# Reading an antibody interface with a NUDIX protein

The target is a NUDIX domain-containing protein from Actinomycetes. Its site combines a lysine-bearing loop, strands with both polar and hydrophobic side chains, and a helical glutamate followed by another loop.

Target sequence: MDDPKRVRTASVLLVDVQGRLLLQLRDGKAPVGPNKWAIPGGYINPGETPEFAAQRELREETGLVATNASFGLFWHGLRTFSNALGHAEWNVYCAATQAKQEDVVLGEGAAMVFLSPPEIDQLPLVENARYFVRKFLNSAHYQRLRTHR

Starting antibody Fv: VH: DVQLQESGPSLVKPSQTLSLTCSVTGDSIRSDSWSWIRKFPGNRLEYMGYVDKDDSTYYNPSLKSRISITRDTSKNQYYLDLNSVTTEDTATYYCANFQLEYWGQGTLVTVSA VL: DIVLTQSPATLSVTPGNSVSLSCRASQSISLLVHWYQQKSHESPRLLIKFRNQLHSGIPSRFSGSGSGTDFTLSINSVETEDFGMYFCQQALFTLYTFGGGTKLEIK

This is the structural model for those sequences.
Amino acid sequence: MDDPKRVRTASVLLVDVQGRLLLQLRDGKAPVGPNKWAIPGGYINPGETPEFAAQRELREETGLVATNASFGLFWHGLRTFSNALGHAEWNVYCAATQAKQEDVVLGEGAAMVFLSPPEIDQLPLVENARYFVRKFLNSAHYQRLRTHR
Amino acid sequence: DVQLQESGPSLVKPSQTLSLTCSVTGDSIRSDSWSWIRKFPGNRLEYMGYVDKDDSTYYNPSLKSRISITRDTSKNQYYLDLNSVTTEDTATYYCANFQLEYWGQGTLVTVSA
Amino acid sequence: DIVLTQSPATLSVTPGNSVSLSCRASQSISLLVHWYQQKSHESPRLLIKFRNQLHSGIPSRFSGSGSGTDFTLSINSVETEDFGMYFCQQALFTLYTFGGGTKLEIK
Repeated sequence: MDDPKRVRTASVLLVDVQGRLLLQLRDGKAPVGPNKWAIPGGYINPGETPEFAAQRELREETGLVATNASFGLFWHGLRTFSNALGHAEWNVYCAATQAKQEDVVLGEGAAMVFLSPPEIDQLPLVENARYFVRKFLNSAHYQRLRTHR
Repeated sequence: DVQLQESGPSLVKPSQTLSLTCSVTGDSIRSDSWSWIRKFPGNRLEYMGYVDKDDSTYYNPSLKSRISITRDTSKNQYYLDLNSVTTEDTATYYCANFQLEYWGQGTLVTVSA
Repeated sequence: DIVLTQSPATLSVTPGNSVSLSCRASQSISLLVHWYQQKSHESPRLLIKFRNQLHSGIPSRFSGSGSGTDFTLSINSVETEDFGMYFCQQALFTLYTFGGGTKLEIK
């Protein structure tokens, strides 16, 4: 990484037994993307692996865990979105869950909701979520996870 | 402690521009996004649109290009302009924050020749 | 646009009885429904957000349920201060839409 101010992020595309994705509605006070929908995740702390950070952020924001065999990397790379400062390293994981909406403990934002692909298609997503969610829903990763038992 | 108050004319003639002000106290308008809603005779509520923290806007397609929502952070106010009004624009107009938790008291605007 | 259909249009009730007000969406809005009360000459008052989250300061006799397309606002033991209009609102899609309202009136 050549930019000393580059941030590193980790996030999780969590898929339930109905094929819905868990997404966060950011509240009106959020510094980035207020009142828009985002993928659960956050910054990677010094000394953390991206995998550990993704799992930590998921638990902190939702109360859910994704440490099962379905957990895997969906997308890794450098990409700049208009809603980020400088270049960012994105580590986007995916996993299946048996969790239900009532199992979610909202740790951040206005809401944390399992949403179906038709519902997601009409959402005001933050730019990075729009990019990754659209790629994910058209991916083999998603097809495999939505049939996971 | 957040309070919103609408102000502006109560009577507007057809083809004129309806202009309303929302004054916000108890919080900075920089800290949220801000909406206009109207209630027609007969109790039908219509969401008109909002202005965001970066001054970007969203407008109800039914109002097309007739609507403009702007803000002035130095006065802690935001504004509604609705062009080319007709009698069908007669309604009580409300300002509110984006999540519709805080509402102004409403102002009735009658459009009449 | 997402159409919200509220029923009944008018509901007459004796104070002390319980009621349920219906809101049906033209397509799934998941759990993203809010409920408002509006009394004569007042602004709307947020009662319930996100289907079942009671807003601060709202009496516990108000509750909400449902998911997808069918939602219910329940008022346990209606009090005289509860008479007025009730609106549902969907908050899933960018263009917020409201139901046509249910008028709760004294029987």

Binder residues are marked VH or VL, unmarked residues belong to the target, and numbering is sequential along each chain. All structures and binding effects here come from computation, not experiment.

## The helical glutamate and the lysine loop

Problem: What does VL Q27L + VL S28N do to the starting design?

Solution: The predicted effect is strongly negative, so the start remains the running best. VL Gln27 has no stable contact, whereas VL Ser28 hydrogen-bonds to Glu119. Disturbing that bond may matter, but the variant cannot be placed reliably.

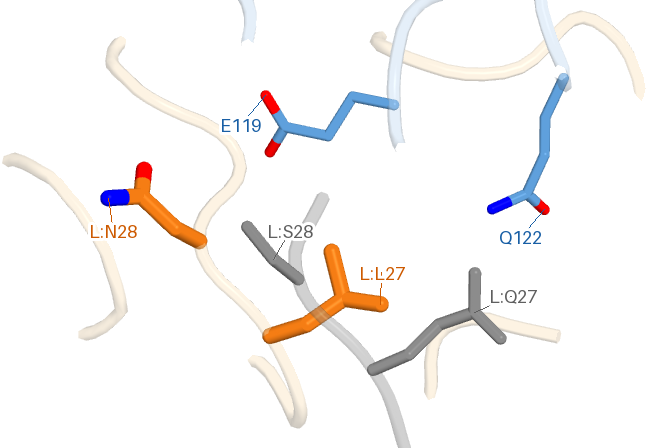
VL Q27L + VL S28N near Glu119 and Gln122, with old side chains gray, new ones orange and target residues blue. Only one of the repeated predictions is pictured each time, with dashes for its possible hydrogen bonds; a bond that most other predictions lack is treated as absent in the text.

Problem: How does VH D52M + VH K53F fare?

Solution: Its predicted effect is sharply negative, with no dependable structure. VH Asp52 grazes Pro34, while VH Lys53 rests against it and hydrogen-bonds to the Gly28 and Ala30 backbone. A phenylalanine side chain cannot supply those bonds, which may contribute.

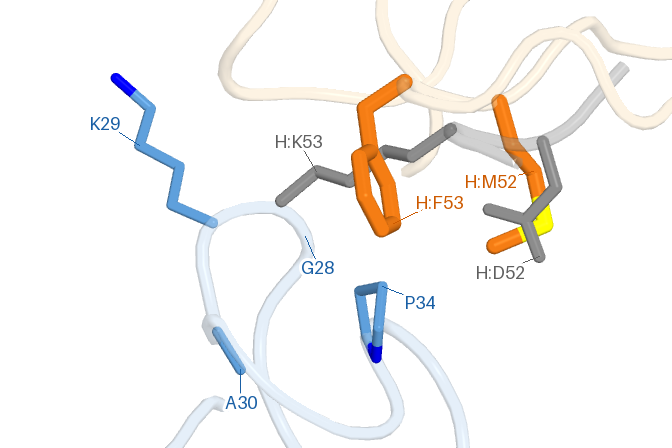
VH D52M + VH K53F near Gly28, Lys29, Ala30 and Pro34.

Problem: What follows from VH K53R + VL L92I?

Solution: A positive predicted effect makes this the running best. VH Arg53 keeps the Ala30 backbone bond and Pro34 contact, loses the Gly28 bond and adds packing against Lys29. VL Ile92 meets Glu119 and Leu123, as leucine does. Arginine's long, hydrogen-donating side chain plausibly suits the loop, but neither substitution is tested alone.

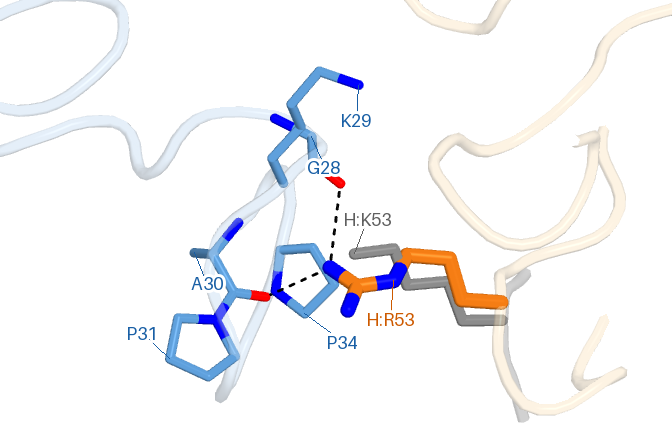
VH K53R beside Gly28, Lys29, Ala30 and Pro34.

## The strands and their surroundings

Problem: What is the effect of VH F98H?

Solution: It is predicted to be positive, and the variant becomes the running best. Phenylalanine only lies against Asn35, whereas histidine also hydrogen-bonds to it, so a polar ring seems to suit this amide better. Nearby, VH Asp32 gains a salt bridge to Lys29 and VH Ser33 a bond to the Gly28 backbone, although VH Arg53 leaves Pro34 and VL Ile92 leaves Glu119.

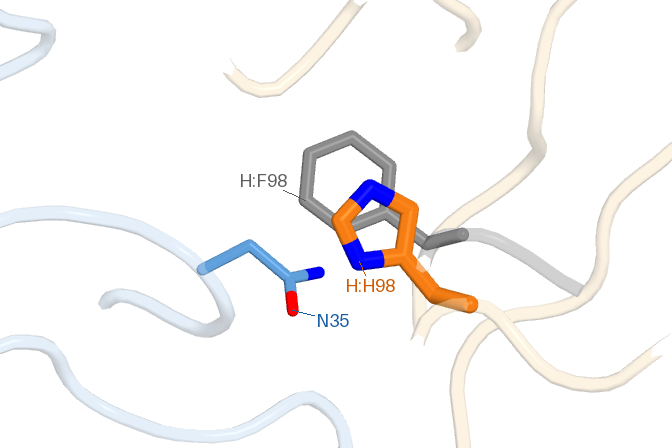
VH F98H beside Asn35.

Problem: Does VL F50W change the picture?

Solution: The predicted effect is about neutral, so phenylalanine stays. Both rings cover Leu25, Ala110 and Ala111. Tryptophan adds a hydrogen bond to the Ala110 backbone, with no evident benefit.

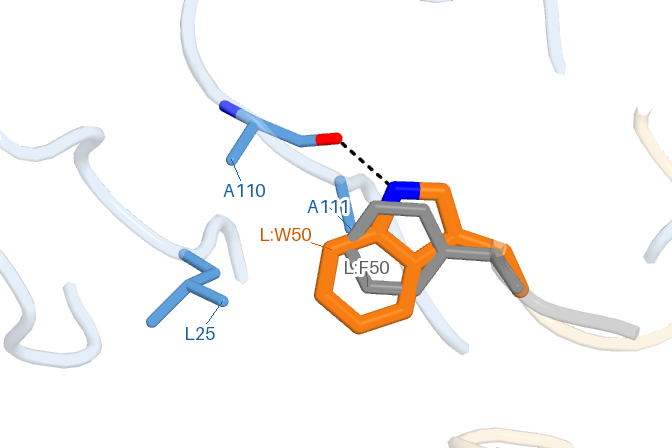
VL F50W beside Leu25, Ala110 and Ala111.

Problem: How does VL S28H compare with the running best?

Solution: The predicted effect is strongly negative. Serine touches and hydrogen-bonds to Glu119, while histidine finds no lasting partner. A small hydroxyl probably fits this carboxylate where a ring cannot. Several VH contacts also shift.

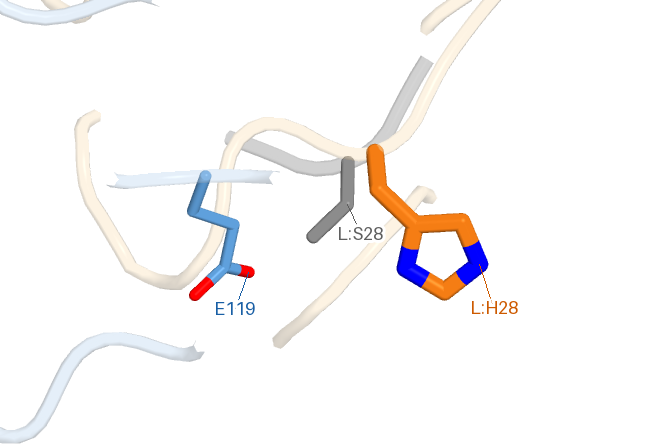
VL S28H near Glu119.

Problem: What happens with VL S30L + VL F50W?

Solution: A large negative effect is predicted. VL Ser30 only skims the target, but leucine presses against Val113, Leu115 and Glu119, while VL Trp50 repeats its earlier contacts. VL Ser28 loses Glu119, and VH Asp27 loses its Lys29 salt bridge. Since tryptophan alone is neutral, crowding by leucine is the likelier cause.

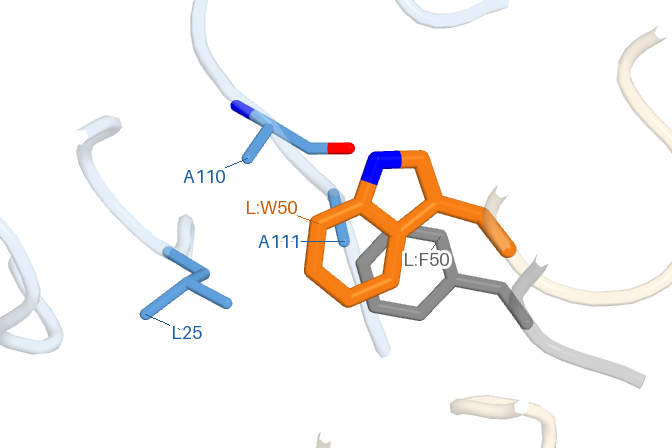
VL F50W, one of the paired substitutions, with Leu25, Ala110 and Ala111.

## The loops on either side

Problem: What comes of VH D52F + VL S28K?

Solution: The predicted effect is heavily negative. The original residues contact Pro34 and Glu119 respectively, but the variant has no trustworthy pose. Lysine might seem a natural partner for glutamate, yet the result fits a need for a small residue at VL 28. The phenylalanine may also contribute.

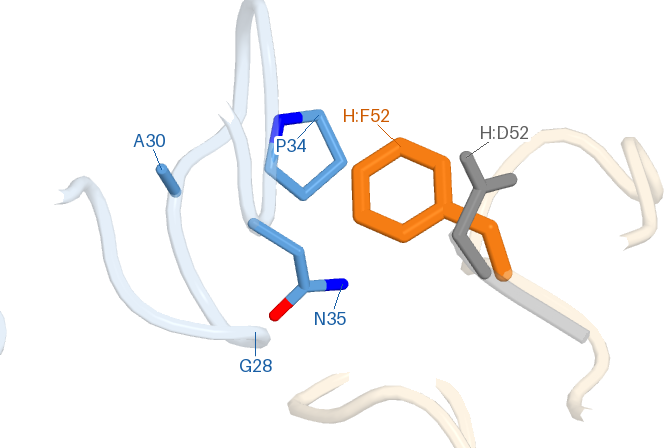
VH D52F, laid onto the earlier design's pose, near Gly28, Ala30, Pro34 and Asn35.

Problem: Where does VH R53V + VH H98L lead?

Solution: It leads to a strongly negative predicted effect. In the running best, VH Arg53 bonds to the Lys29 backbone and lies along Lys29, Ala30 and Pro31; valine merely brushes Pro34. VH Leu98 touches Asn35 without histidine's hydrogen bond, and the VH Asp32 salt bridge disappears. Either substitution could account for the decline.

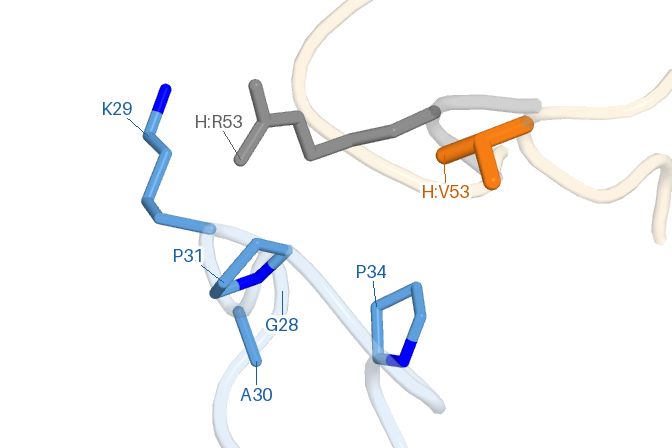
VH R53V near Lys29, Ala30, Pro31 and Pro34.

Problem: How does VH R53W + VL I92V perform?

Solution: Its predicted effect is sharply negative. Tryptophan settles against Pro34 instead of bonding to Lys29, and VL 92 trades Leu123 for Gln122. VH Asp32 also loses Lys29. Bulk apparently cannot replace arginine's hold on the loop, though valine's share is unknown.

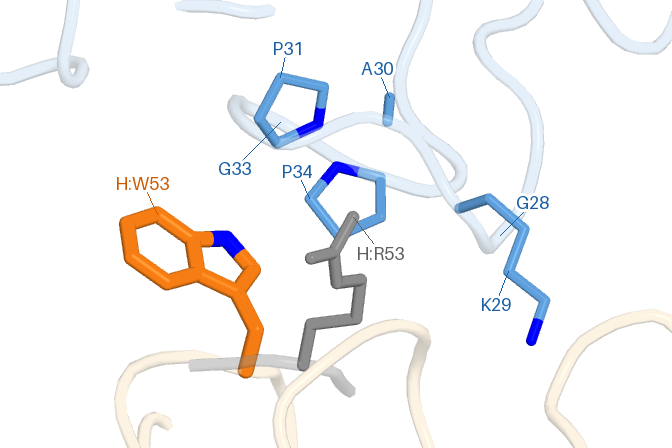
VH R53W beside Lys29, Ala30, Pro31 and Pro34.

Problem: What does VH D32Y + VL I92R bring?

Solution: The predicted effect is large and negative. Tyrosine still touches Lys29 but cannot form aspartate's salt bridge. VL Arg92 exchanges Leu123 packing for contact with Glu119 and backbone bonds to Pro118, Glu119 and Asp121. These gains seem not to repay the losses, which include the loop bonds of VH Ser33 and VH Arg53.

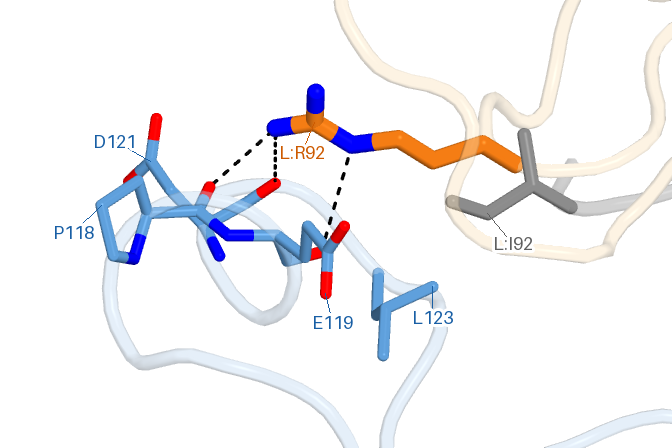
VL I92R with Pro118, Glu119, Asp121 and Leu123.

Problem: What difference does VH D27E make?

Solution: The predicted effect is essentially neutral, and aspartate stays. Both acids form a salt bridge with Lys29, suggesting that the extra length is tolerated.

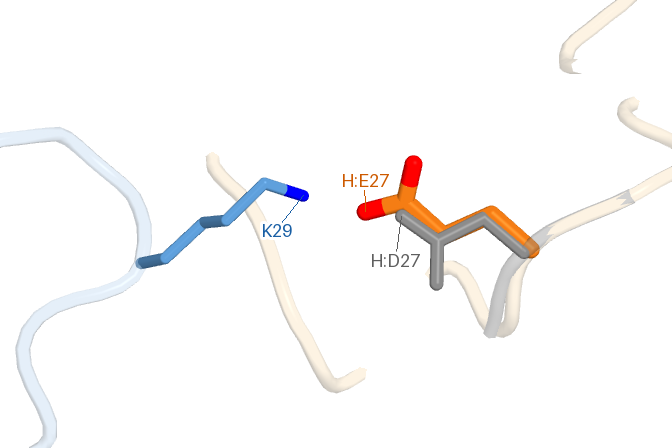
VH D27E beside Lys29.

Problem: How does VH S31F + VL T94F turn out?

Solution: The predicted effect is negative. VH 31 only grazes Gly28 and Lys29 with either side chain, while VL 94 moves from Asn35 to Pro124. Losing the VH Asp32 salt bridge and the VH Ser33 bond to Gly28 may explain the decline, but neither ring can be singled out.

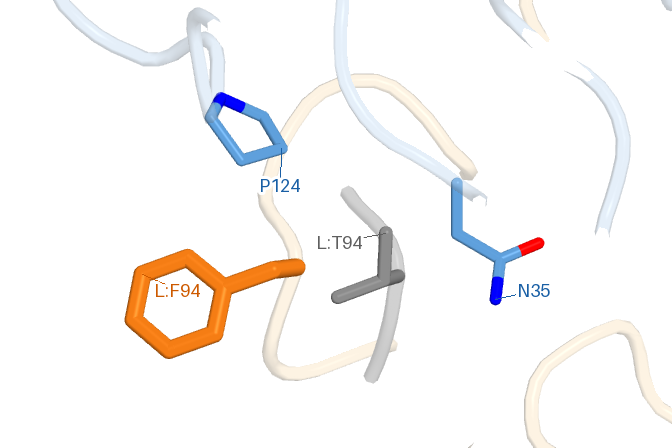
VL T94F near Asn35 and Pro124.

## The hydrophobic patch and neighbouring loops

Problem: What results from VL F50I + VL F93L?

Solution: The predicted effect is positive, and both substitutions enter the running best. VL Ile50 keeps Ala111 but gives up Leu25 and Ala110, while VL Leu93 retains Gln122. Elsewhere, VL Leu32 gains Val113, VL Thr94 gains Pro124, and the VL Ile92 backbone bonds to Trp37. The smaller side chains may together let VL sit more snugly.

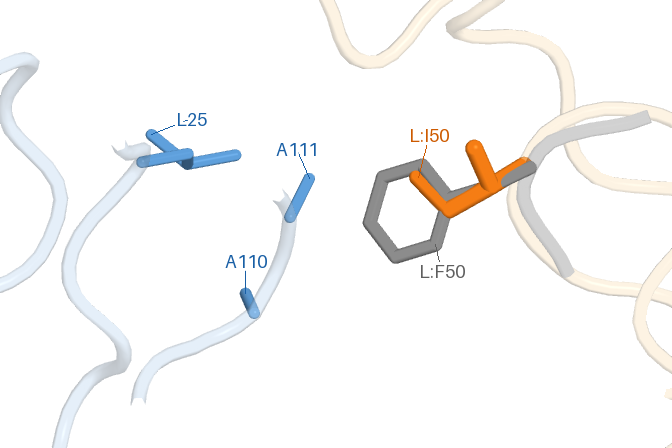
VL F50I beside Leu25, Ala110 and Ala111.

Problem: What does VH R53Y do?

Solution: A strongly negative effect is predicted. Tyrosine rests on Pro34, abandoning arginine's Lys29 backbone bond and its packing from Lys29 to Pro31. VH Ser33 also loses its Gly28 bond. This lone substitution supports the inference that the loop prefers a long, flexible, positively charged donor.

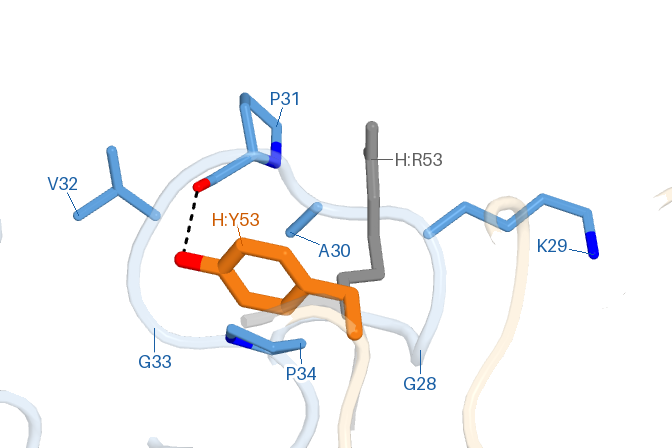
VH R53Y beside the loop from Gly28 to Pro34.

Problem: How does VL T94S fare?

Solution: With a positive predicted effect, it becomes the running best. Threonine sits against Asn35 and Pro124, while serine, one methyl group smaller, scarcely reaches either. VH Arg53 also loses its packing with Ala30 and Pro31. The contacts do not explain this gain.

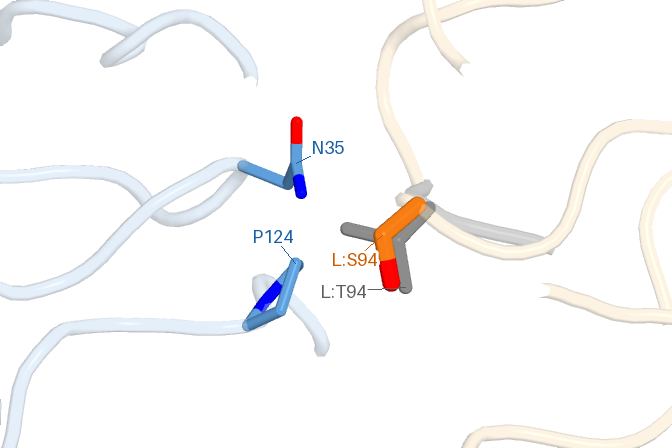
VL T94S near Asn35 and Pro124.

## The whole interface

The overall best carries VH K53R + VH F98H + VL F50I + VL L92I + VL F93L + VL T94S. Relative to the start, the predicted effect is strongly positive, and the interface is modelled with confidence.

Final sequence: VH: DVQLQESGPSLVKPSQTLSLTCSVTGDSIRSDSWSWIRKFPGNRLEYMGYVDRDDSTYYNPSLKSRISITRDTSKNQYYLDLNSVTTEDTATYYCANHQLEYWGQGTLVTVSA VL: DIVLTQSPATLSVTPGNSVSLSCRASQSISLLVHWYQQKSHESPRLLIKIRNQLHSGIPSRFSGSGSGTDFTLSINSVETEDFGMYFCQQAILSLYTFGGGTKLEIK

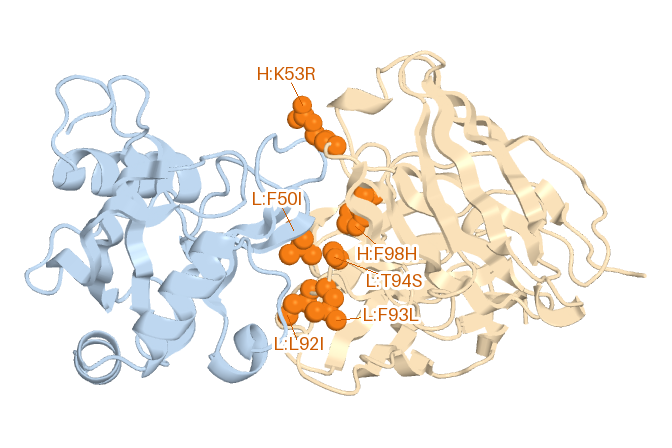
The final complex, with the target pale blue, the binder pale orange and side chains that differ from the start as orange spheres.

The predictions favor a polar VH surface: acids at VH 27 and VH 32 for Lys29, serine at VH 33 and arginine at VH 53 for the loop backbone, and histidine at VH 98 for Asn35.

On VL, they favor serine at 28 for Glu119 and moderately sized aliphatic residues nearby. VL Leu31 and VL Leu32 cover Val113, VL Ile50 meets Ala111, VL Ile92 meets Leu123 and VL Leu93 meets Gln122, although support for the last three comes from paired substitutions. Serine is preferred at VL 94.

The predictions argue against aromatic or short hydrophobic residues at VH 53, larger side chains at VL 28 and probably VL 30, and new contacts gained at the expense of the polar network around Lys29.